The starting design is a 71-residue minibinder of three helices, set against a transcriptional repressor from Actinomycetes.

Target: MTGRRDDVRRALSTTDGFRSAQDIYADLRAAGSRIGLTTVYRALQVLSDSGEVDVLRTDEGEAVYRACRTDEHHHHLVCRVCGRTVEIEGPAVEKWAEAIGAEHGFRDVTHTVEVFGTCSNH

Starting design: SRRRELRRIREKIAEILYAFAEEGEEAADRAFEDYQRLVDELGRRDREVRRLFRRFDRIFEELIREEDAAQ

A model of the two together, with the target as the first chain:
């Protein structure tokens, strides 16, 4: 199914924002692909596991995907309407996470932070 | 009415999950297309419809992951 996975990868690469699996499916079908829904989900799972796509969960639980743009880990500000994404740095959050870990005797602390909103285009 | 519309959507979601579990991926794809047509027909973008869809998305991801792990 590598050809189908390539189709999904290309669909993600033509968009700068985060997209749900249903959005990706709908885009591929509109472009004439005969791809199945389960194939889209499987492709996204494989691409995510291999690190080729970024995955975020919205505050309402939906998984949204984007082709990886950078090797550095940054936090994201994401429009929940159109998927527009701004990469942001949060040194205060980093310091807080490190401090809380040290306070409780943890080392090698990691964290995830994503920020969701509605951009001005809506 | 709105209650009836949400029930129809929930029923279509249940049909997709049943088809995936009991009939196969082609049947699940067909049921999903029926669901998409229903959502388009109703023209709904309200919060409750989207909440039902997102719950389905999460369940379906888990089912696919479990099936692939079993193989």
């Amino acid at each position: 199914m590598t050809g189908r996975r390539d189709d999904v990868r290309r669909a993600l690469s033509t968009t700068d924002g985060f997209r749900s699996a249903q959005d990706i499916y709908a885009d591929l079908r509109a472009a004439g692909s005969r791809i199945g829904l389960t194939t889209v989900y499987r492709a996204l799972q494989v691409l995510s596991d291999s690190g080729e796509v970024d995955v975020l969960r919205t505050d309402e639980g939906e998984a949204v995907y984007r082709a990886c743009r950078t090797d550095e880990h940054h936090h994201h500000l994401v429009c929940r309407v159109c998927g527009r994404t701004v990469e942001i740095e949060g040194p205060a959050v980093e310091k807080w996470a490190e401090a809380i870990g040290a306070e409780h005797g943890f080392r090698d602390v990691t964290h995830t932070v994503e920020v969701f909103g509605t951009c001005s285009n809506h | 009415s709105r209650r009836r519309e949400l029930r129809r959507i929930r029923e279509k979601i249940a049909e997709i999950l049943y088809a995936f579990a009991e009939e196969g991926e082609e049947a699940a794809d067909r049921a999903f297309e029926d669901y998409q047509r229903l959502v388009d027909e109703l023209g709904r973008r309200d919060r409750e419809v989207r909440r039902l869809f997102r719950r389905f998305d999460r369940i379906f991801e888990e089912l696919i992951r479990e099936e692939d792990a079993a193989q």

The binder's second and third helices do most of the work. Its F32, F56, F60 and I64 cover a patch formed by target Q22, Y25, L37, T38 and Y41, while its E25, E67 and D68 pair with target R42. Further along the third helix, binder R54 meets the acidic target residues E60 and E62.

All structures and outcomes here come from computation, and none has been measured by experiment. Every change is to the binder, and each trial is made on and compared with the reference, the best design up to that point.

What happens when D29H, Y35M, R54H and F60Y are made together? D29 hydrogen-bonds to the backbone of target L37, Y35 grazes target Q22, R54 pairs with target E60, and F60 covers target L37, T38 and Y41.

Result: The set is computed to be unfavorable, and the variant has no reliable pose. Losing the backbone bond or adding a hydroxyl to the hydrophobic patch might contribute, but no single change can be blamed.

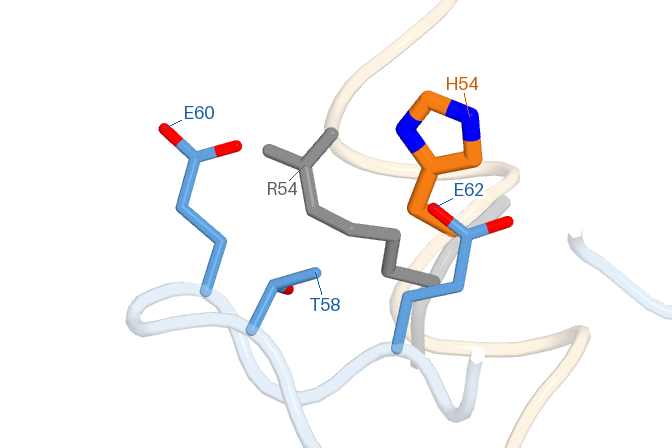
R54H overlaid on the earlier design's pose near target T58, E60 and E62, with the old side chain gray, the new one orange and target residues blue. Here and below, any dashes link polar atoms that lie close in one sampled model; a bond that most other predictions lack is treated as absent in the text.

What about R54S alone? The arginine lies against target E60 and E62 and forms a salt bridge with the former.

Result: This is predicted to be highly advantageous and becomes the reference. Serine hydrogen-bonds to the backbone of target E60 and fits against G61 and E62, while binder R47 picks up a salt bridge to target D59. A short side chain probably lets the helix settle closer to this turn, which can be worth more than a charge pair.

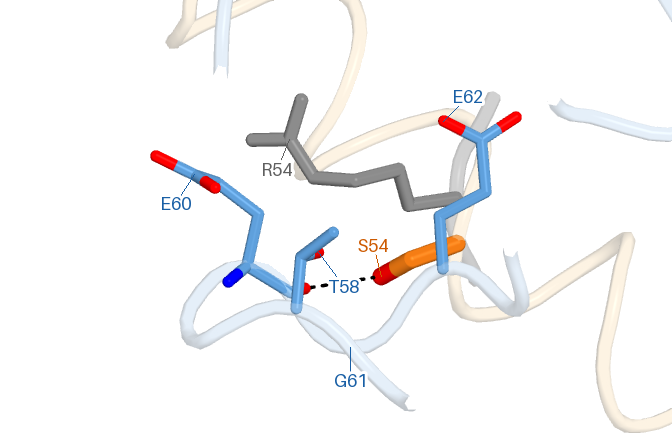
R54S with target T58, E60, G61 and E62.

Can an amide stand in for an acid, as in E25Q? Binder E25 rests on target T38 and pairs with target R42.

Result: The variant underperforms badly in silico. Glutamine hydrogen-bonds to target T38, but the salt bridge is gone, as are some more distant ones. Since the shape hardly differs, the negative charge is probably what counts.

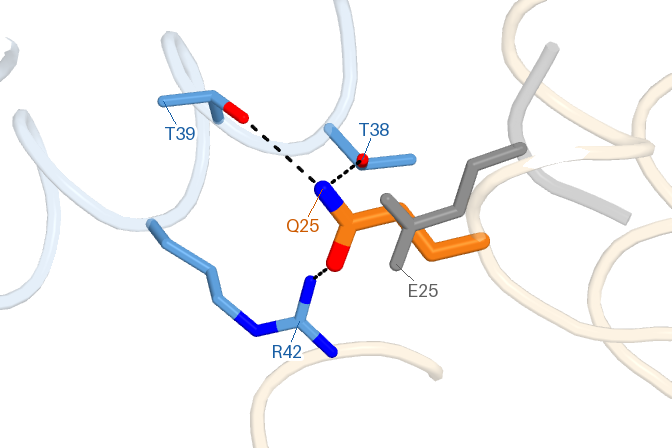
E25Q with target T38, T39 and R42.

How does E25Q fare alongside R47W, R50E and R58E? In the reference, besides E25's link to target R42, R47 pairs with target D59 and E60, R50 pairs with target D23 and E62, and R58 sits close to target R57, a like charge.

Result: The combination is computed to be strongly unfavorable. Q25 now hydrogen-bonds to target T39 and R42, W47 lies on target E60 and R80, and E58 makes little contact. Several salt bridges vanish and E50 faces the like charge of target E62, though E25Q alone could account for much of the loss.

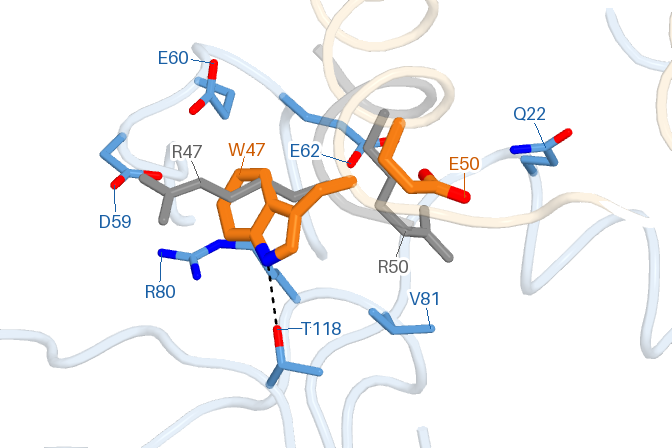
R47W and R50E with target Q22, D59, E60, E62, R80, V81 and T118.

What follows from F20L, R45Q, R47K and R65Y? F20 only brushes target T38 and R45 has no lasting contact, while R47 pairs with target D59 and E60, and R65 with target D49.

Result: Together they are predicted to be damaging. Binder L20, Q45 and K47 make only glancing contacts, and binder Y65 holds none. The salt bridges lost at positions 47 and 65 are a plausible cause.

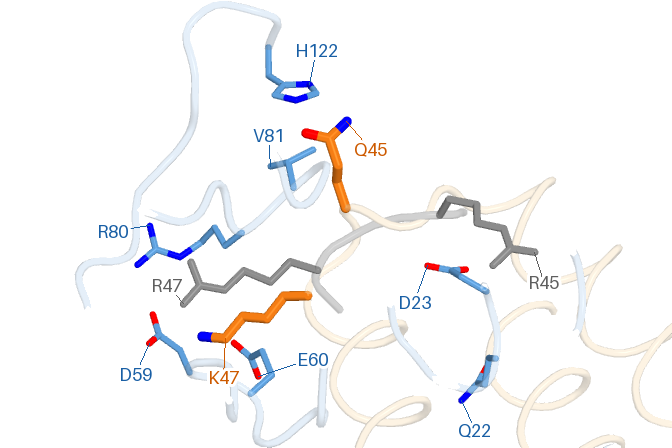
R47K and R45Q with target Q22, D23, D59, E60, R80, V81 and H122.

What does F53R do? The phenylalanine, on the third helix, leans on target Q22.

Result: It outperforms the reference in silico and replaces it. Arginine keeps that contact, hydrogen-bonds to target S20 and Q22, and forms salt bridges with target D23 and E62, although binder R47 loses its link to target D59. This polar, acidic corner seems better served by a positive hydrogen-bond donor than by a ring.

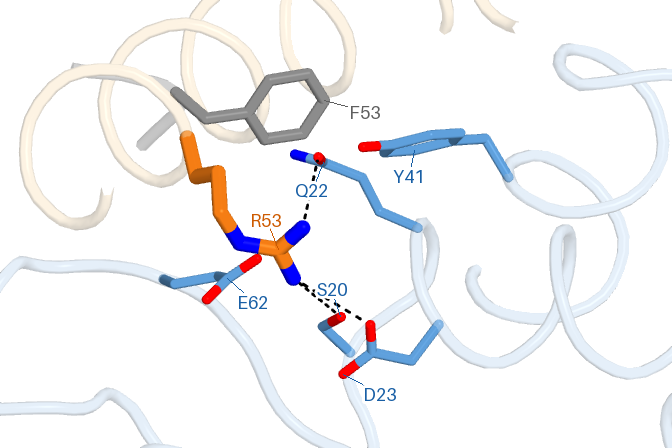
F53R with target S20, Q22, D23, Y41 and E62.

How do F32K, Q36H, R50N and D68Y act as a group? F32 covers target Q22, Y25 and L37, and Q36 bonds to the backbone of target Q22. R50 and D68 pair with target E60 and R42, respectively.

Result: Severe damage is predicted, and no dependable pose emerges. Putting a charge in place of a central aromatic ring is a likely culprit, but two salt-bridging residues disappear with it.

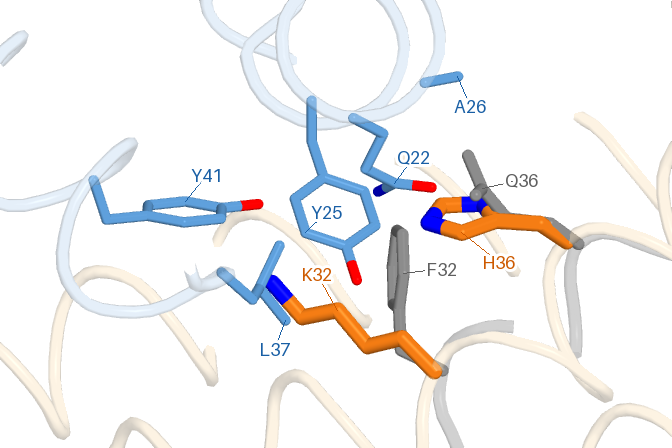
F32K and Q36H overlaid on the earlier design's pose, with target Q22, Y25, A26, L37 and Y41.

And D29E, Y35R, R53F and F60S? D29 bonds to the backbone of target L37, and Y35 to target Q22. R53 engages target S20, Q22, D23 and E62, while F60 rests on target L37 and Y41.

Result: This variant falls far behind in silico, and its placement is uncertain. Earlier designs held a pose with F53, so that reversal is unlikely to be the whole story. Serine at binder position 60 may leave the hydrophobic patch uncovered.

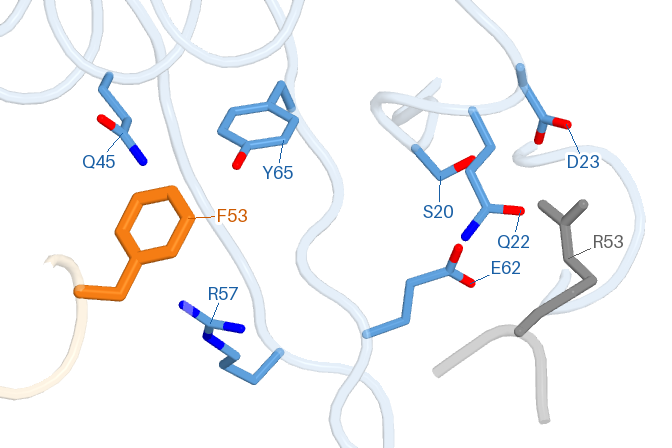
R53F overlaid on the earlier design's pose, with target S20, Q22, D23, Q45, R57, E62 and Y65.

What does reversing a charge with R45E bring? Binder R45, in a loop, touches target V81 and H122 and hydrogen-bonds to the latter's backbone.

Result: The change is predicted to be tolerated, with about the same standing, so the reference stays. Glutamate keeps only the contact with target V81. This peripheral site apparently does not need a positive charge.

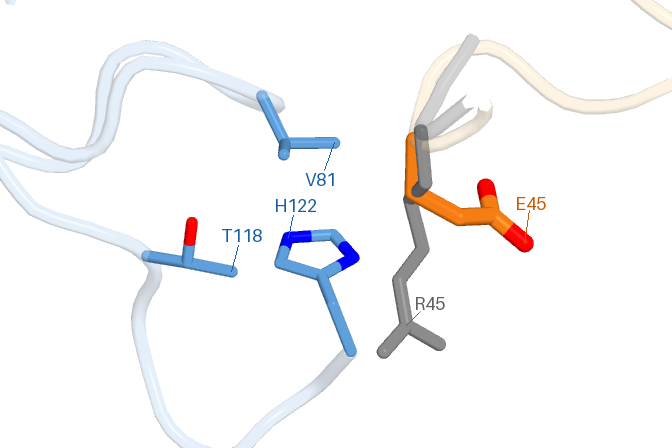
R45E with target V81, T118 and H122.

What is the effect of I64T? The isoleucine, late in the third helix, sits against target T38.

Result: It is computed to be very unfavorable. Threonine touches target T38 and Y41 and even hydrogen-bonds to target Q45, so the contacts alone do not explain the loss. Perhaps a hydroxyl is costly to bury where a hydrocarbon side chain sat.

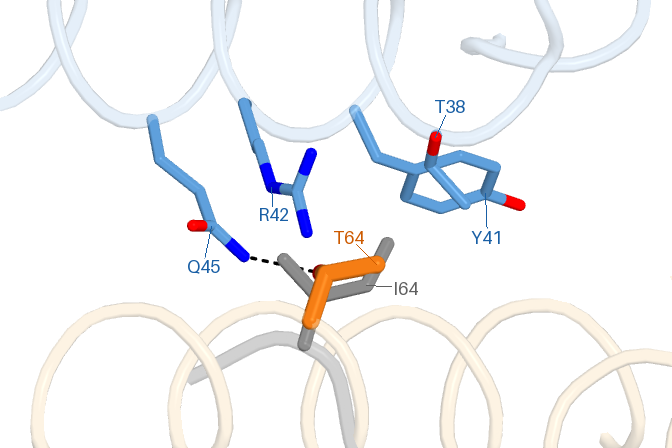
I64T with target T38, Y41, R42 and Q45.

Where does D57P lead? Binder D57, in the middle of the third helix, hydrogen-bonds to target Y41 and the backbone of target A63, and lies near the like charge of target E62.

Result: The variant underperforms by a wide margin in silico and cannot be placed with confidence. Proline lacks the backbone NH that a helix relies on, so it probably distorts the helix carrying much of the interface.

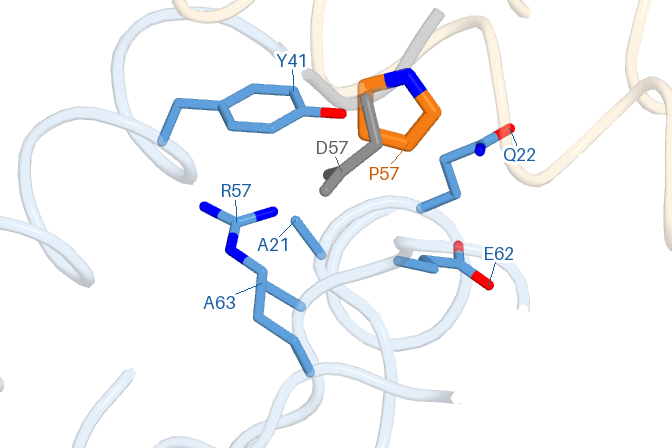
D57P overlaid on the earlier design's pose, with target A21, Q22, Y41, R57, E62 and A63.

How does E33L compare? Binder E33, on the second helix, hydrogen-bonds to target Y25 and pairs with target R29.

Result: The computed effect is unfavorable. Leucine hardly reaches either residue, and binder Q36 loses its bond to the backbone of target Q22. This edge appears to reward polar partners over added hydrophobic surface.

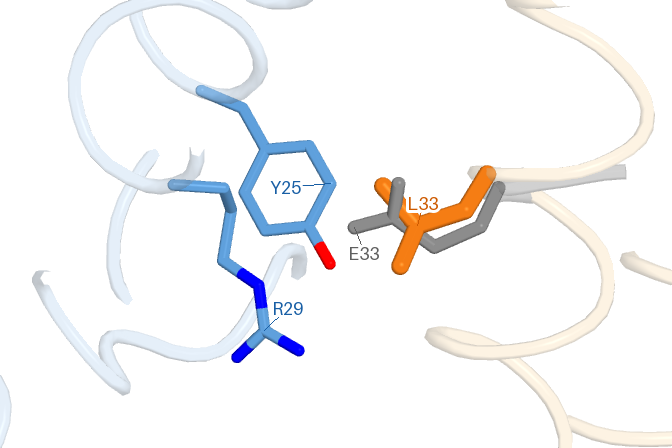
E33L with target Y25 and R29.

What comes of E25M, R44N, E61W and R65K? E25, R44 and E61 form salt bridges with target R42, D23 and R57, respectively, and R65 rests on target Q45.

Result: The group underperforms in silico. M25 stays on target T38, N44 on target V81, and W61 covers target Y41 and Q45, while K65 holds no contact. All three salt bridges are gone, and the tryptophan's packing presumably cannot make up for them.

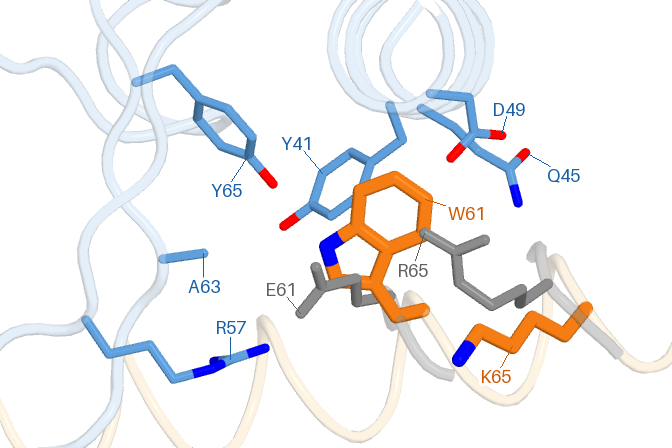
E61W and R65K with target Y41, Q45, D49, R57, A63 and Y65.

What about F32Y, Q36D, D57G and I64V? F32 covers target Q22, Y25 and L37, and Q36 bonds to the backbone of target Q22. D57 bonds to target Y41 and A63 while sitting near target E62, and I64 touches target T38.

Result: The set is computed to be favorable, and all four changes enter the reference. Y32 keeps the ring's contacts and adds a hydrogen bond to target Q22, while V64 touches both target T38 and Y41. Binder D36 and G57 contact little, but glycine removes an acid from beside target E62, and binder S54 now hydrogen-bonds to that residue. Any of these may help, and the credit cannot be divided.

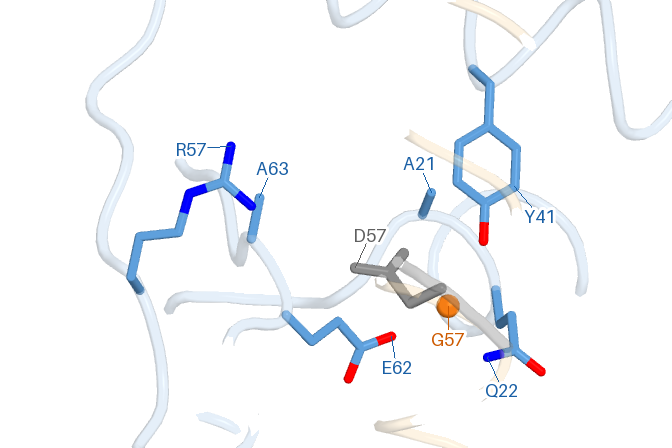
D57G with target A21, Q22, Y41, R57, E62 and A63.

How does S54L fare? The serine lies against target E60 and E62, with a hydrogen bond to the latter.

Result: Leucine is predicted to be highly damaging. It touches the same residues without the hydrogen bond, and binder R51 loses its salt bridge to target E60. Taken with serine's advantage over arginine, this suggests a tight spot suited to a small polar residue.

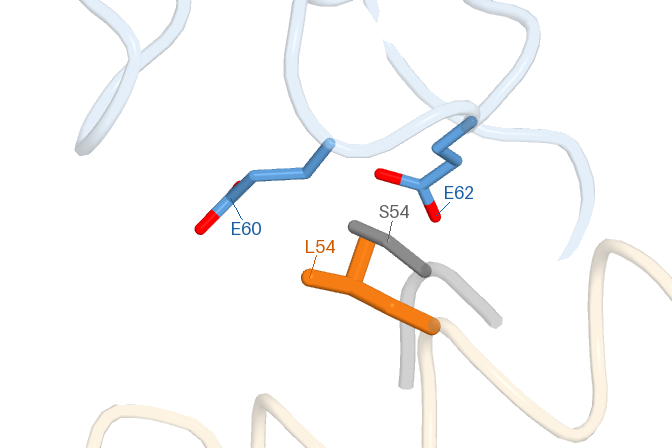
S54L with target E60 and E62.

Does an added hydroxyl matter in F20Y? Binder F20, on the first helix, just skims target T38.

Result: The change is computed to be roughly neutral and is not kept. Tyrosine makes the same faint contact, though binder E67 loses its salt bridge to target R42. The position probably lies too far out to contribute much.

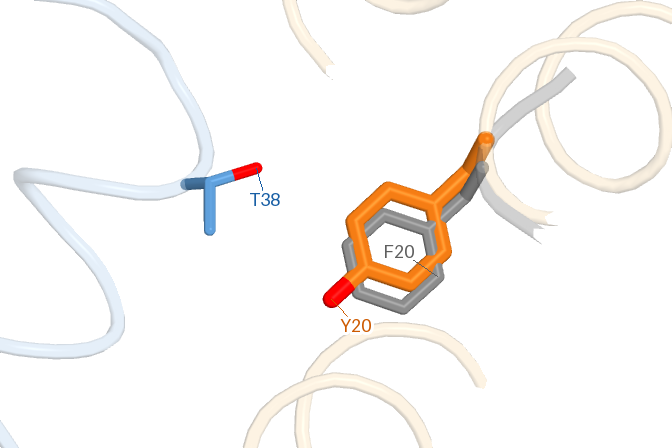
F20Y with target T38.

What does R45M do in the loop? Binder R45 now hydrogen-bonds to target H122.

Result: Methionine is predicted to be damaging, and it finds no stable partner. Since glutamate was tolerated earlier without a bond to target H122, the trouble may be a hydrophobic side chain at an exposed site, more than the lost bond.

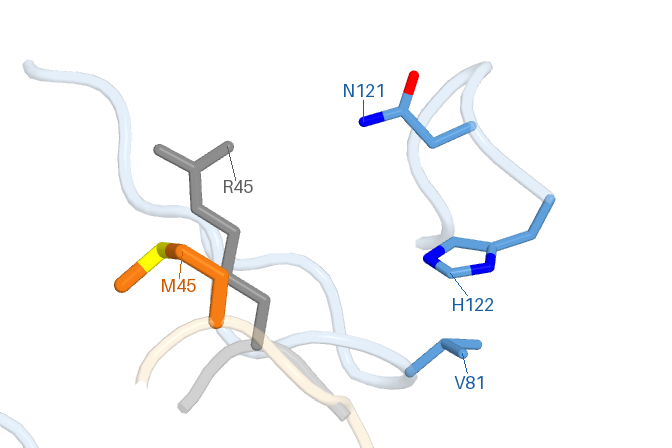
R45M with target V81, N121 and H122.

The best design overall carries F32Y, Q36D, F53R, R54S, D57G and I64V. It far outperforms the start in silico, and its interface is predicted with confidence.

Final design: SRRRELRRIREKIAEILYAFAEEGEEAADRAYEDYDRLVDELGRRDREVRRLRSRFGRIFEELVREEDAAQ

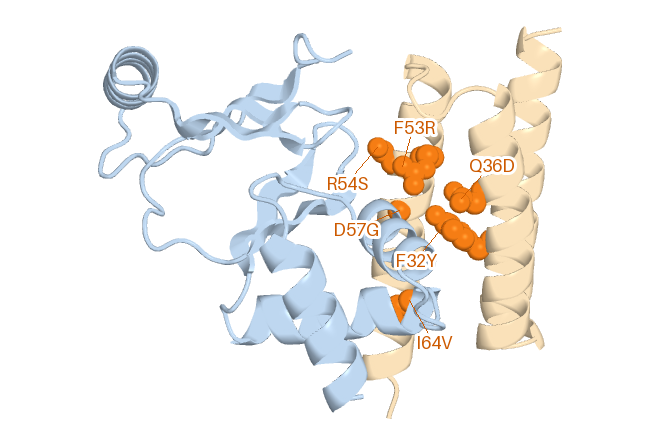
The final complex, with the target pale blue, the binder pale orange and the side chains that differ from the start as orange spheres.

What, then, does this target want from a binder? The predictions favor a hydrophobic center, with aromatic rings at binder positions 32, 56 and 60 and a branched hydrocarbon at 64, covering target Q22, Y25, L37, T38 and Y41. Around it they favor matched charges: binder E25 against target R42, supported by binder E67 and D68, binder E33 against target R29, and binder R53 beside target Q22 and D23. Binder D29 and E61 also persist, meeting the backbone of target L37 and the charge of target R57, though neither was tested alone. Next to target E60 and E62, binder position 54 does best with a small polar side chain.

On the binder, the predictions argue against neutralizing E25, placing leucine at 33 or 54, threonine at 64 or methionine at 45, and interrupting the third helix with proline. They leave some freedom at the margins, where position 20 accepts either phenylalanine or tyrosine and position 45 accepts either charge.